# Changing a minibinder against a Geminigeraceae SET domain-containing protein

Our target was a SET domain-containing protein from Geminigeraceae: MSGESRLDMDLLVAKSLLPGAGMGLFASRDFMEGETICRYESPLGTLTTKEAMQLEDKSFLMRLGPQKYIDLKNFPEVKARYINDCRQADRHNVRFQKKPDDGYADVIATRVIHSGEELYVDYGRLYWFGSKTLPSKLAVRSED

Our starting minibinder was: NKLTEEEQNIIEYGKLRKLSRKYKRLIKKLESSGAPEEAIQAAKSIRKEIRSEIDLLANVKSN

Modelled complex:
């Protein structure tokens, strides 16, 4: 458990540079391209599709694969839950590497990330298709 | 020639939305024709499950 405190030496949760995004995750040191930064992993393991469908708040829900989902709504100590999507492909600097058999996803640097930079990942297009965020009806631009 | 997982999921999302609309129209027809309440509720239950699956796909980080 104290190992999560040591992640603070590599990563900092602070107010996102994306207006309206709340908190974000920042590098506290340099990361090399290809480096594993942290894990999107729940202490409770994974959910089935049926369990995931029952969640009222899916804001922190990730699909690992068939019948395997990770929900981090109740785990503010897991740093990966703070990684925002800026919705600008040229600014994405991490990706999820899914390990469904192991029950988590690694967060992998896709380029050099310097200390002080905010981490941005591509959540996937479907995340933004929710009725409140549909581009054609409720246009929500990252970073307005 | 192969679809990515994301592309497959987007196609599935579209299919489910189309099916939801078909069930919405079916429910309206059943109501207007005086169909038995059991038939109306069965159709509504099926559509509710379709809508739940749509909601899951549309709100999950899948990339």
């Amino acid at each position: 458990m104290s190992g999560e405190s040591r992640l603070d030496m590599d990563l900092l949760v602070a107010k996102s540079l994306l207006p309206g995004a709340g908190m974000g995750l920042f590098a506290s040191r340099d990361f090399m391209e290809g480096e594993t930064i942290c894990r999107y992993e729940s202490p409770l393991g994974t959910l089935t599709t049926k369990e995931a469908m029952q969640l009222e708040d899916k804001s922190f829900l990730m699909r690992l694969g068939p019948q395997k989902y990770i929900d981090l709504k109740n785990f503010p100590e897991v740093k990966a839950r703070y990684i925002n999507d800026c919705r600008q492909a040229d600014r994405h600097n991490v990706r999820f590497q899914k390990k469904p058999d192991d029950g988590y996803a690694d967060v992998i640097a896709t380029r050099v990330i310097h200390s002080g930079e905010e981490l941005y990942v591509d959540y996937g297009r479907l995340y933004w298709f929710g009725s409140k965020t549909l581009p054609s009806k409720l246009a929500v631009r990252s970073e307005d | 020639n192969k679809l990515t997982e994301e592309e497959q999921n987007i196609i599935e999302y579209g299919k489910l939305r189309k099916l939801s609309r078909k069930y919405k129209r079916l429910i309206k027809k059943l109501e207007s024709s005086g169909a038995p309440e059991e038939a109306i509720q069965a159709a509504k239950s099926i559509r509710k499950e379709i809508r739940s699956e749509i909601d899951l796909l549309a709100n999950v980080k899948s990339n």

Every structure and every shift in binding here was predicted by computation, and none was confirmed by measurement.

## Trial 1: K61R/N63T

Following K61R/N63T, the complex was predicted to be less stable than with the starting design. In the binder's C-terminal tail, K61 had hydrogen-bonded to target Y40 and lain against M62, Y123 and Y127, while binder N63 had hydrogen-bonded to target D122. The variant could not be placed reliably, so we could not tell which change mattered. We kept the starting design.

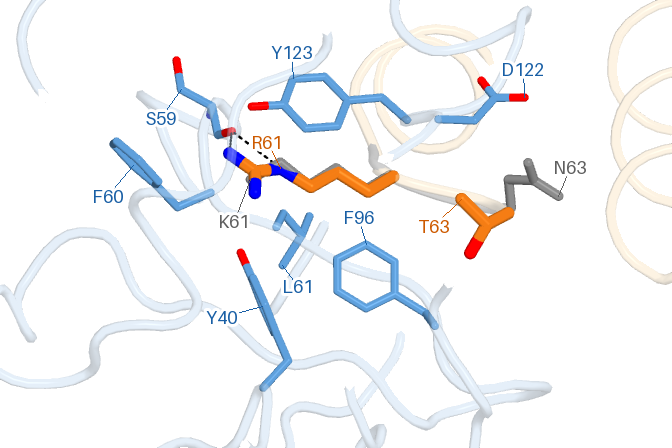
K61R/N63T, with old side chains in gray, new ones in orange, and target residues including Y40, D122 and Y123 in blue. These views use one predicted model apiece and draw its polar contacts as dashes; a bond that most other predictions lack is treated as absent in the text.

## Trial 2: E53H

One would have expected the E53H variant to bind more tightly than the starting design. On the binder's second helix, glutamate had only grazed target M53, whereas histidine rested against both M53 and T49. A ring probably covered that uncharged patch better than a carboxylate did. Target R63 also traded binder E5 for N9 and E12 as partners. This became the best design so far.

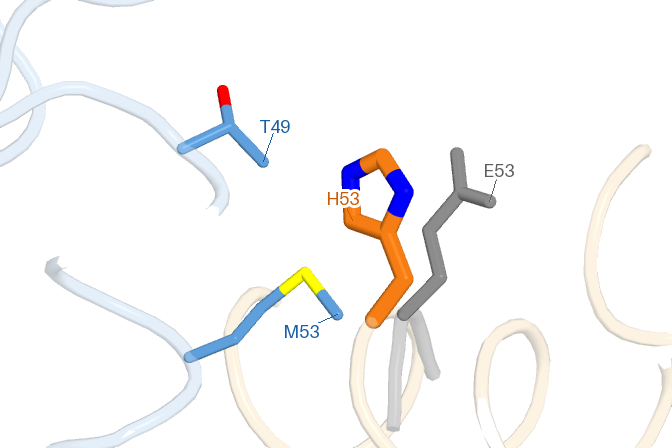
E53H beside target T49 and M53.

## Trial 3: R21Y/E49M

For R21Y/E49M, predicted binding stayed about level with the best design so far. Position 21, on the binder's first helix, made no lasting contact with either side chain, and position 49, on the second, only brushed target M53 before and after. Binder K61 lost its hydrogen bond to target Y40 at no evident cost. Neither change was kept.

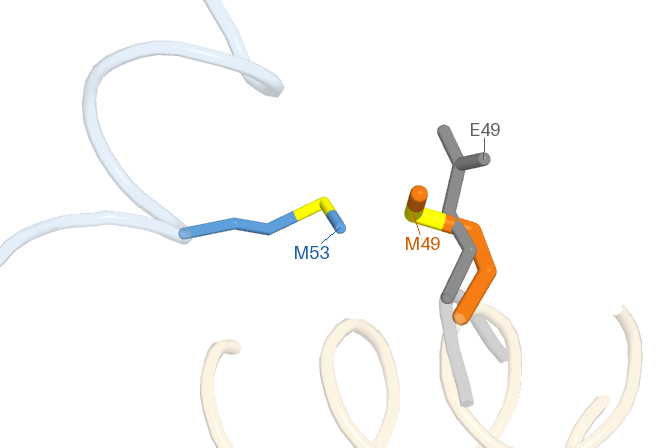
E49M beside target M53.

## Trial 4: I10K/R21Q

Following I10K/R21Q, the modelled complex was about equally stable. On the binder's first helix, I10 had leaned on target R125 and L126, while lysine scarcely reached L126. Binder position 21 still had no steady partner. Binder E5 moved its salt bridge from target K98 to R63 and met L64 and G65, perhaps offsetting the lost packing. We left both changes behind.

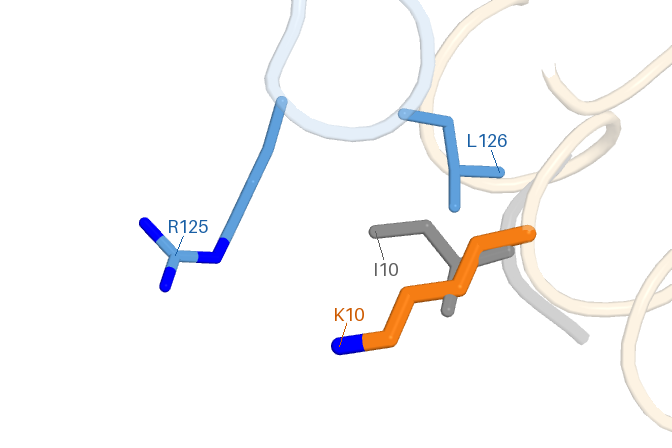
I10K with target R125 and L126.

## Trial 5: E6A/L57T

The E6A/L57T variant was expected to bind far more weakly than the best design so far. Alanine removed the first helix's hydrogen bond to the backbone of target R125. On the binder's second helix, L57 had lightly touched target R63, Y69 and L126, and threonine kept only the L126 contact. Target R63 also went back to binder E5 from N9 and E12. Either the lost hydrogen bond or the smaller, more polar threonine could have been responsible, and both changes were dropped.

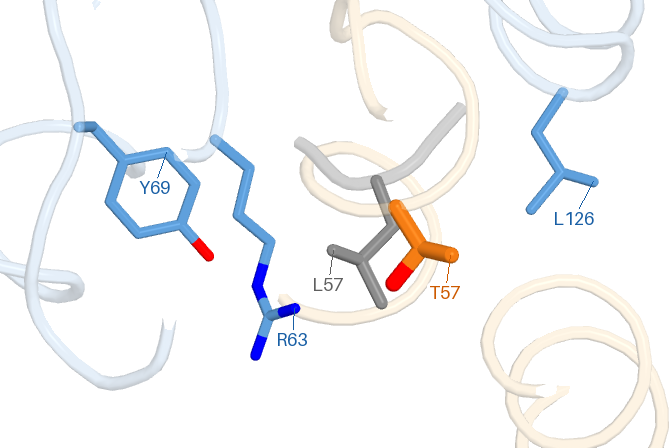
L57T among target R63, Y69 and L126.

## Trial 6: N63Y

The predicted effect of N63Y was a decrease in binding. The binder's last residue had hydrogen-bonded to target D122 and to the backbone of Y123. Tyrosine still lay against target D122 and G124 but made none of those bonds, and binder K61 lost its bond to target Y40. This suggested that the end of the tail needed polar pairing as well as packing. Asparagine stayed.

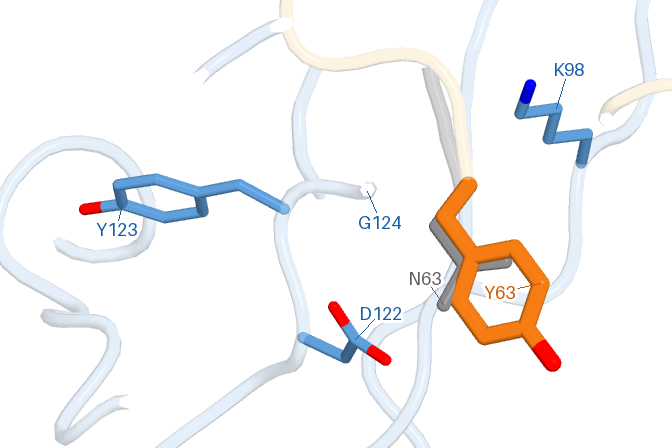
N63Y near target D122, Y123 and G124.

## Trial 7: S62T

After S62T, the complex was computed to be about as stable as before. In the binder's tail, threonine preserved the backbone's hydrogen bonds to target K98 and Y123 and added contact with L126. There seemed to be room for a branched side chain, but it brought no clear gain, and we kept serine.

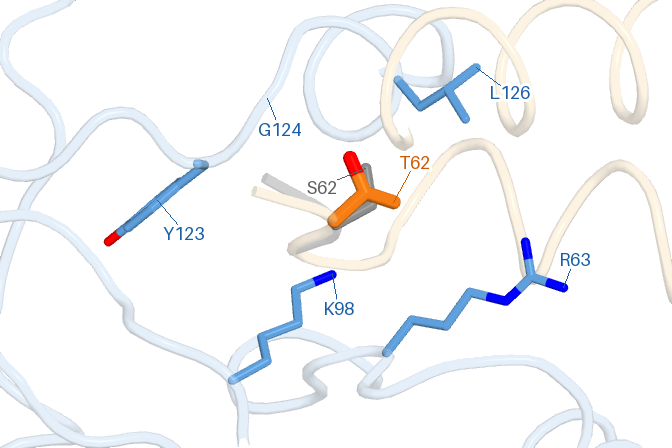
S62T with target K98, Y123 and L126.

## Trial 8: N9L/D55V

One would have expected N9L/D55V to bind more tightly than the best design so far. On the binder's first helix, leucine replaced a hydrogen bond to target R63 with packing against R63 and L126. On the second, valine gave up a salt bridge to target K58 and hardly touched it. Nonpolar contact with leucine and the arginine's hydrocarbon stem plausibly outweighed those losses, although neither change was tested alone. Both joined E53H.

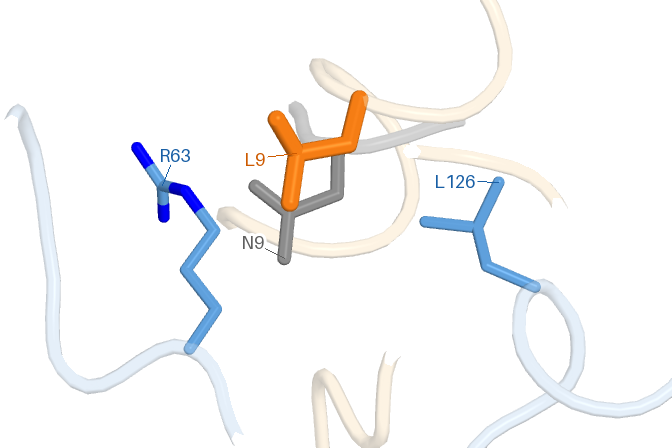
N9L beside target R63 and L126.

## Trial 9: H53Y/S62V

For H53Y/S62V, the prediction was an increase in binding. By now binder H53 lay against target M53 only, and the longer tyrosine reached T49 again. In the tail, valine kept the backbone hydrogen bonds and nestled against target R63 and L126, where threonine had added only L126. Either gain in packing might have helped. Both changes were carried forward alongside N9L/D55V.

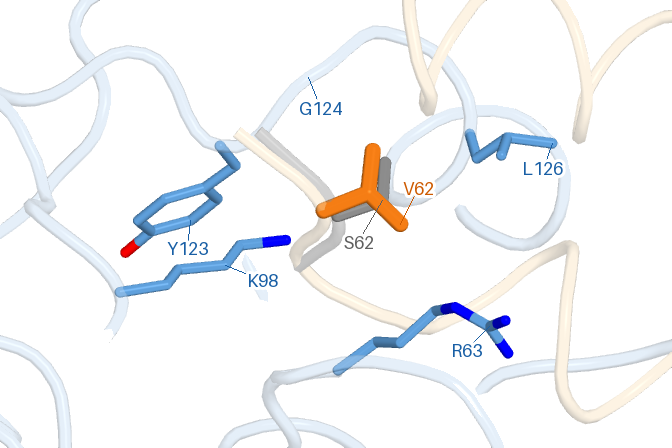
S62V among target R63, K98, Y123 and L126.

## Trial 10: R21N/V60W

Following R21N/V60W, the complex was predicted to be far less stable, and no reliable arrangement emerged. Binder V60, in the tail, had been tucked among target L61, M62, R63 and Y69, while binder R21 had only skimmed target E143 and D144. Since earlier replacements at position 21 had been tolerated, the likelier explanation was that tryptophan overfilled the valine's site. We discarded the pair.

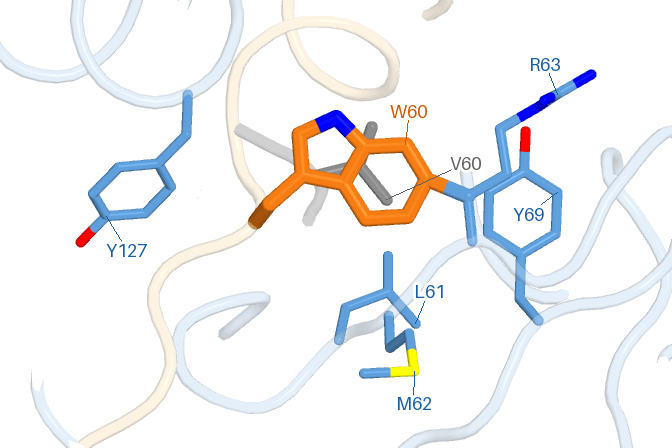
V60W with target L61, M62, R63, Y69 and Y127.

## Trial 11: R17A/L57N

The R17A/L57N variant was expected to bind more weakly than the best design so far. On the binder's first helix, alanine lost a salt bridge to target E143 and contact with D144. Binder position 57 just grazed target L126 either way, so its contacts explained little. Still, a polar replacement for this leucine had again accompanied a setback, possibly by unsettling the helix. Neither change was kept.

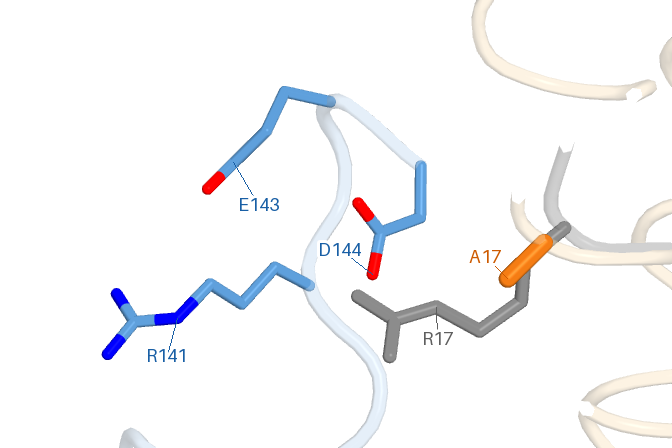
R17A near target R141, E143 and D144.

## Trial 12: Y13F/R17K

Y13F/R17K produced essentially no change in predicted binding. On the binder's first helix, phenylalanine covered target L126 and F129 as tyrosine had, so the hydroxyl appeared unnecessary. Lysine lost the salt bridge to target E143, hinting that it too was dispensable. The best design so far stood.

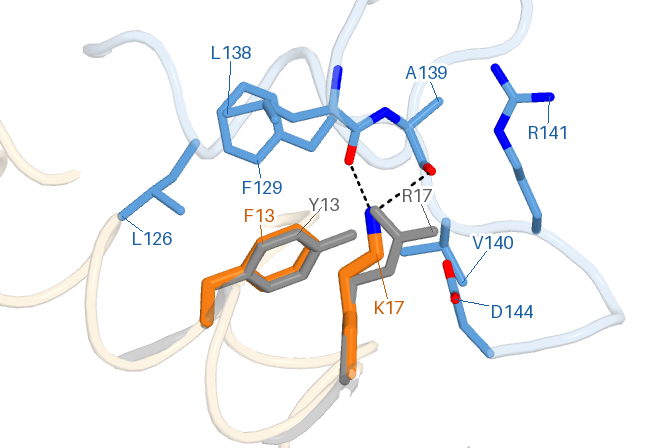
Y13F/R17K with target L126, F129, R141 and D144.

## Trial 13: K61W

With K61W, the modelled complex was less stable. In the binder's tail, tryptophan kept the backbone pairing with target L61 and R63 and gained contact with F96 and the backbone of S59. However, the positive charge and the hydrogen bond to target Y40 disappeared, and binder V60 lost its backbone bond to target Y127. Since the Y40 bond had been lost harmlessly in trial 3, bulk or charge seemed the likelier cause. Lysine stayed.

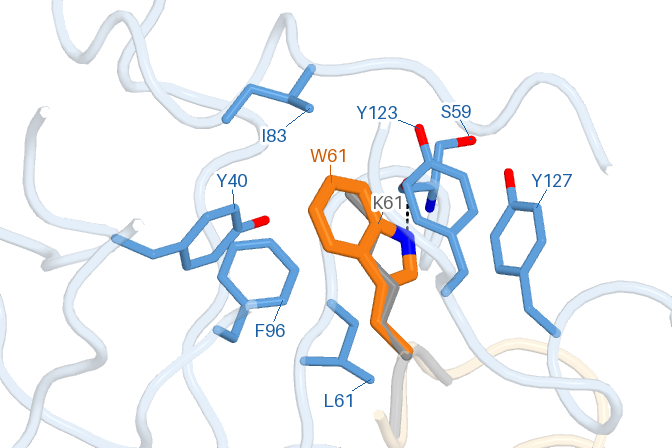
K61W among target Y40, S59, F96, Y123 and Y127.

## Trial 14: R17W

One would have expected R17W to bind about as tightly as the best design so far. Tryptophan found no lasting partner, giving up target E143 and D144. This single change strengthened the case that the salt bridge mattered little, and pointed suspicion in trial 11 toward L57N. We kept arginine.

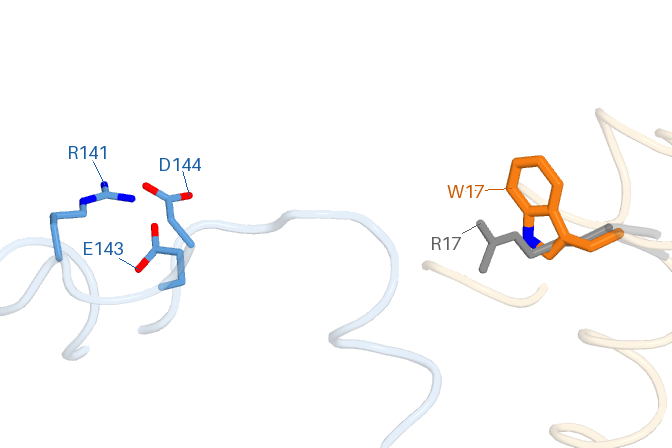
R17W near target R141, E143 and D144.

## Trial 15: N59W/N63L

For N59W/N63L, the computed change in binding was a large decrease. At the end of the binder's second helix, tryptophan kept contact with target K58 and added S59, K137 and L138. In the tail, leucine lost the hydrogen bond to target D122. The first helix also changed partners, gaining target T133 while binder L9 left target L126 and binder I10 left target F129. That rearrangement, the lost polar pairing, or both may have outweighed the new contacts. Both changes were dropped.

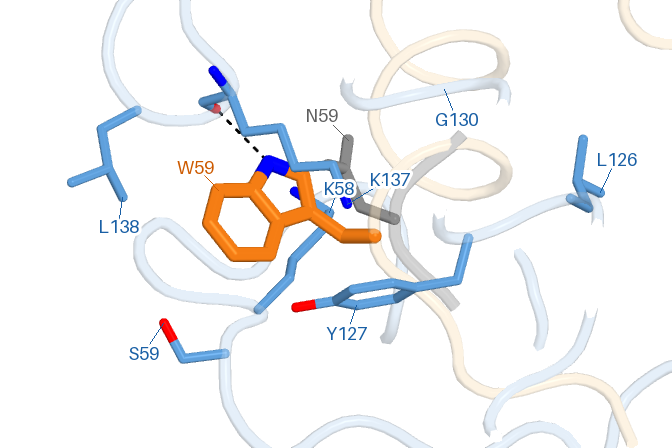
N59W with target K58, S59, K137 and L138.

## Trial 16: N63K

Following N63K, the complex was predicted to be about equally stable. At the binder's tip, lysine replaced the hydrogen bond to target D122 with a salt bridge and kept the backbone bond to Y123. Unlike tyrosine or leucine, it gave the aspartate a polar partner, which probably explained the tolerance. Asparagine remained.

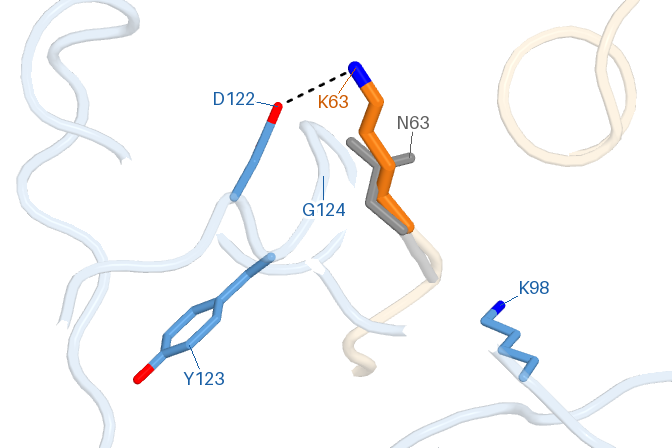
N63K near target D122, Y123 and G124.

## N9L/E53Y/D55V/S62V

The best design overall carried N9L/E53Y/D55V/S62V and was predicted to bind far better than the start, with a confidently modelled interface. Its sequence was: NKLTEEEQLIIEYGKLRKLSRKYKRLIKKLESSGAPEEAIQAAKSIRKEIRSYIVLLANVKVN

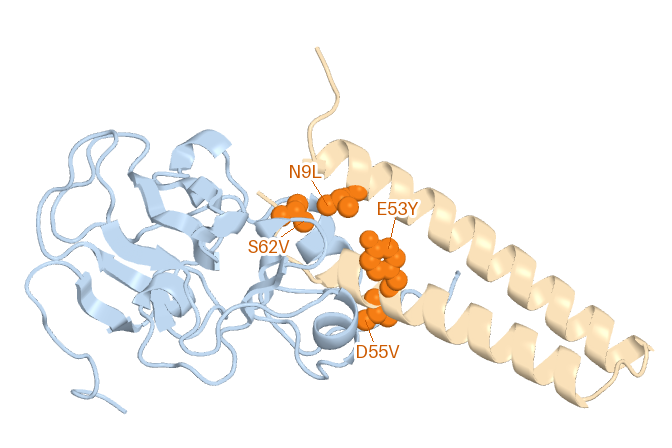
The final complex, with the target in pale blue, the binder in pale orange and the side chains that differ from the start as orange spheres.

So what did this target want? The predictions favored a binder tail that paired its backbone with target L61, R63, Y123 and Y127. Along that tail, they favored a compact valine at 60, lysine at 61, a small residue such as valine at 62, and asparagine or lysine at 63 to partner target D122.

On the binder's helices, they favored a ring at 53 over target T49 and M53, and leucine at 9 against target R63 and L126, tested only together with valine at 55. Either tyrosine or phenylalanine served at binder position 13, while 17 and 21 appeared permissive.

The predictions argued against tryptophan at binder position 61 and tyrosine at 63. Less certainly, because the changes came in pairs, they also argued against tryptophan at 59 or 60, polar residues at 57, and losing binder E6. Extra contact alone was no guarantee: the favored designs added modest packing and preserved the tail's main backbone pairing.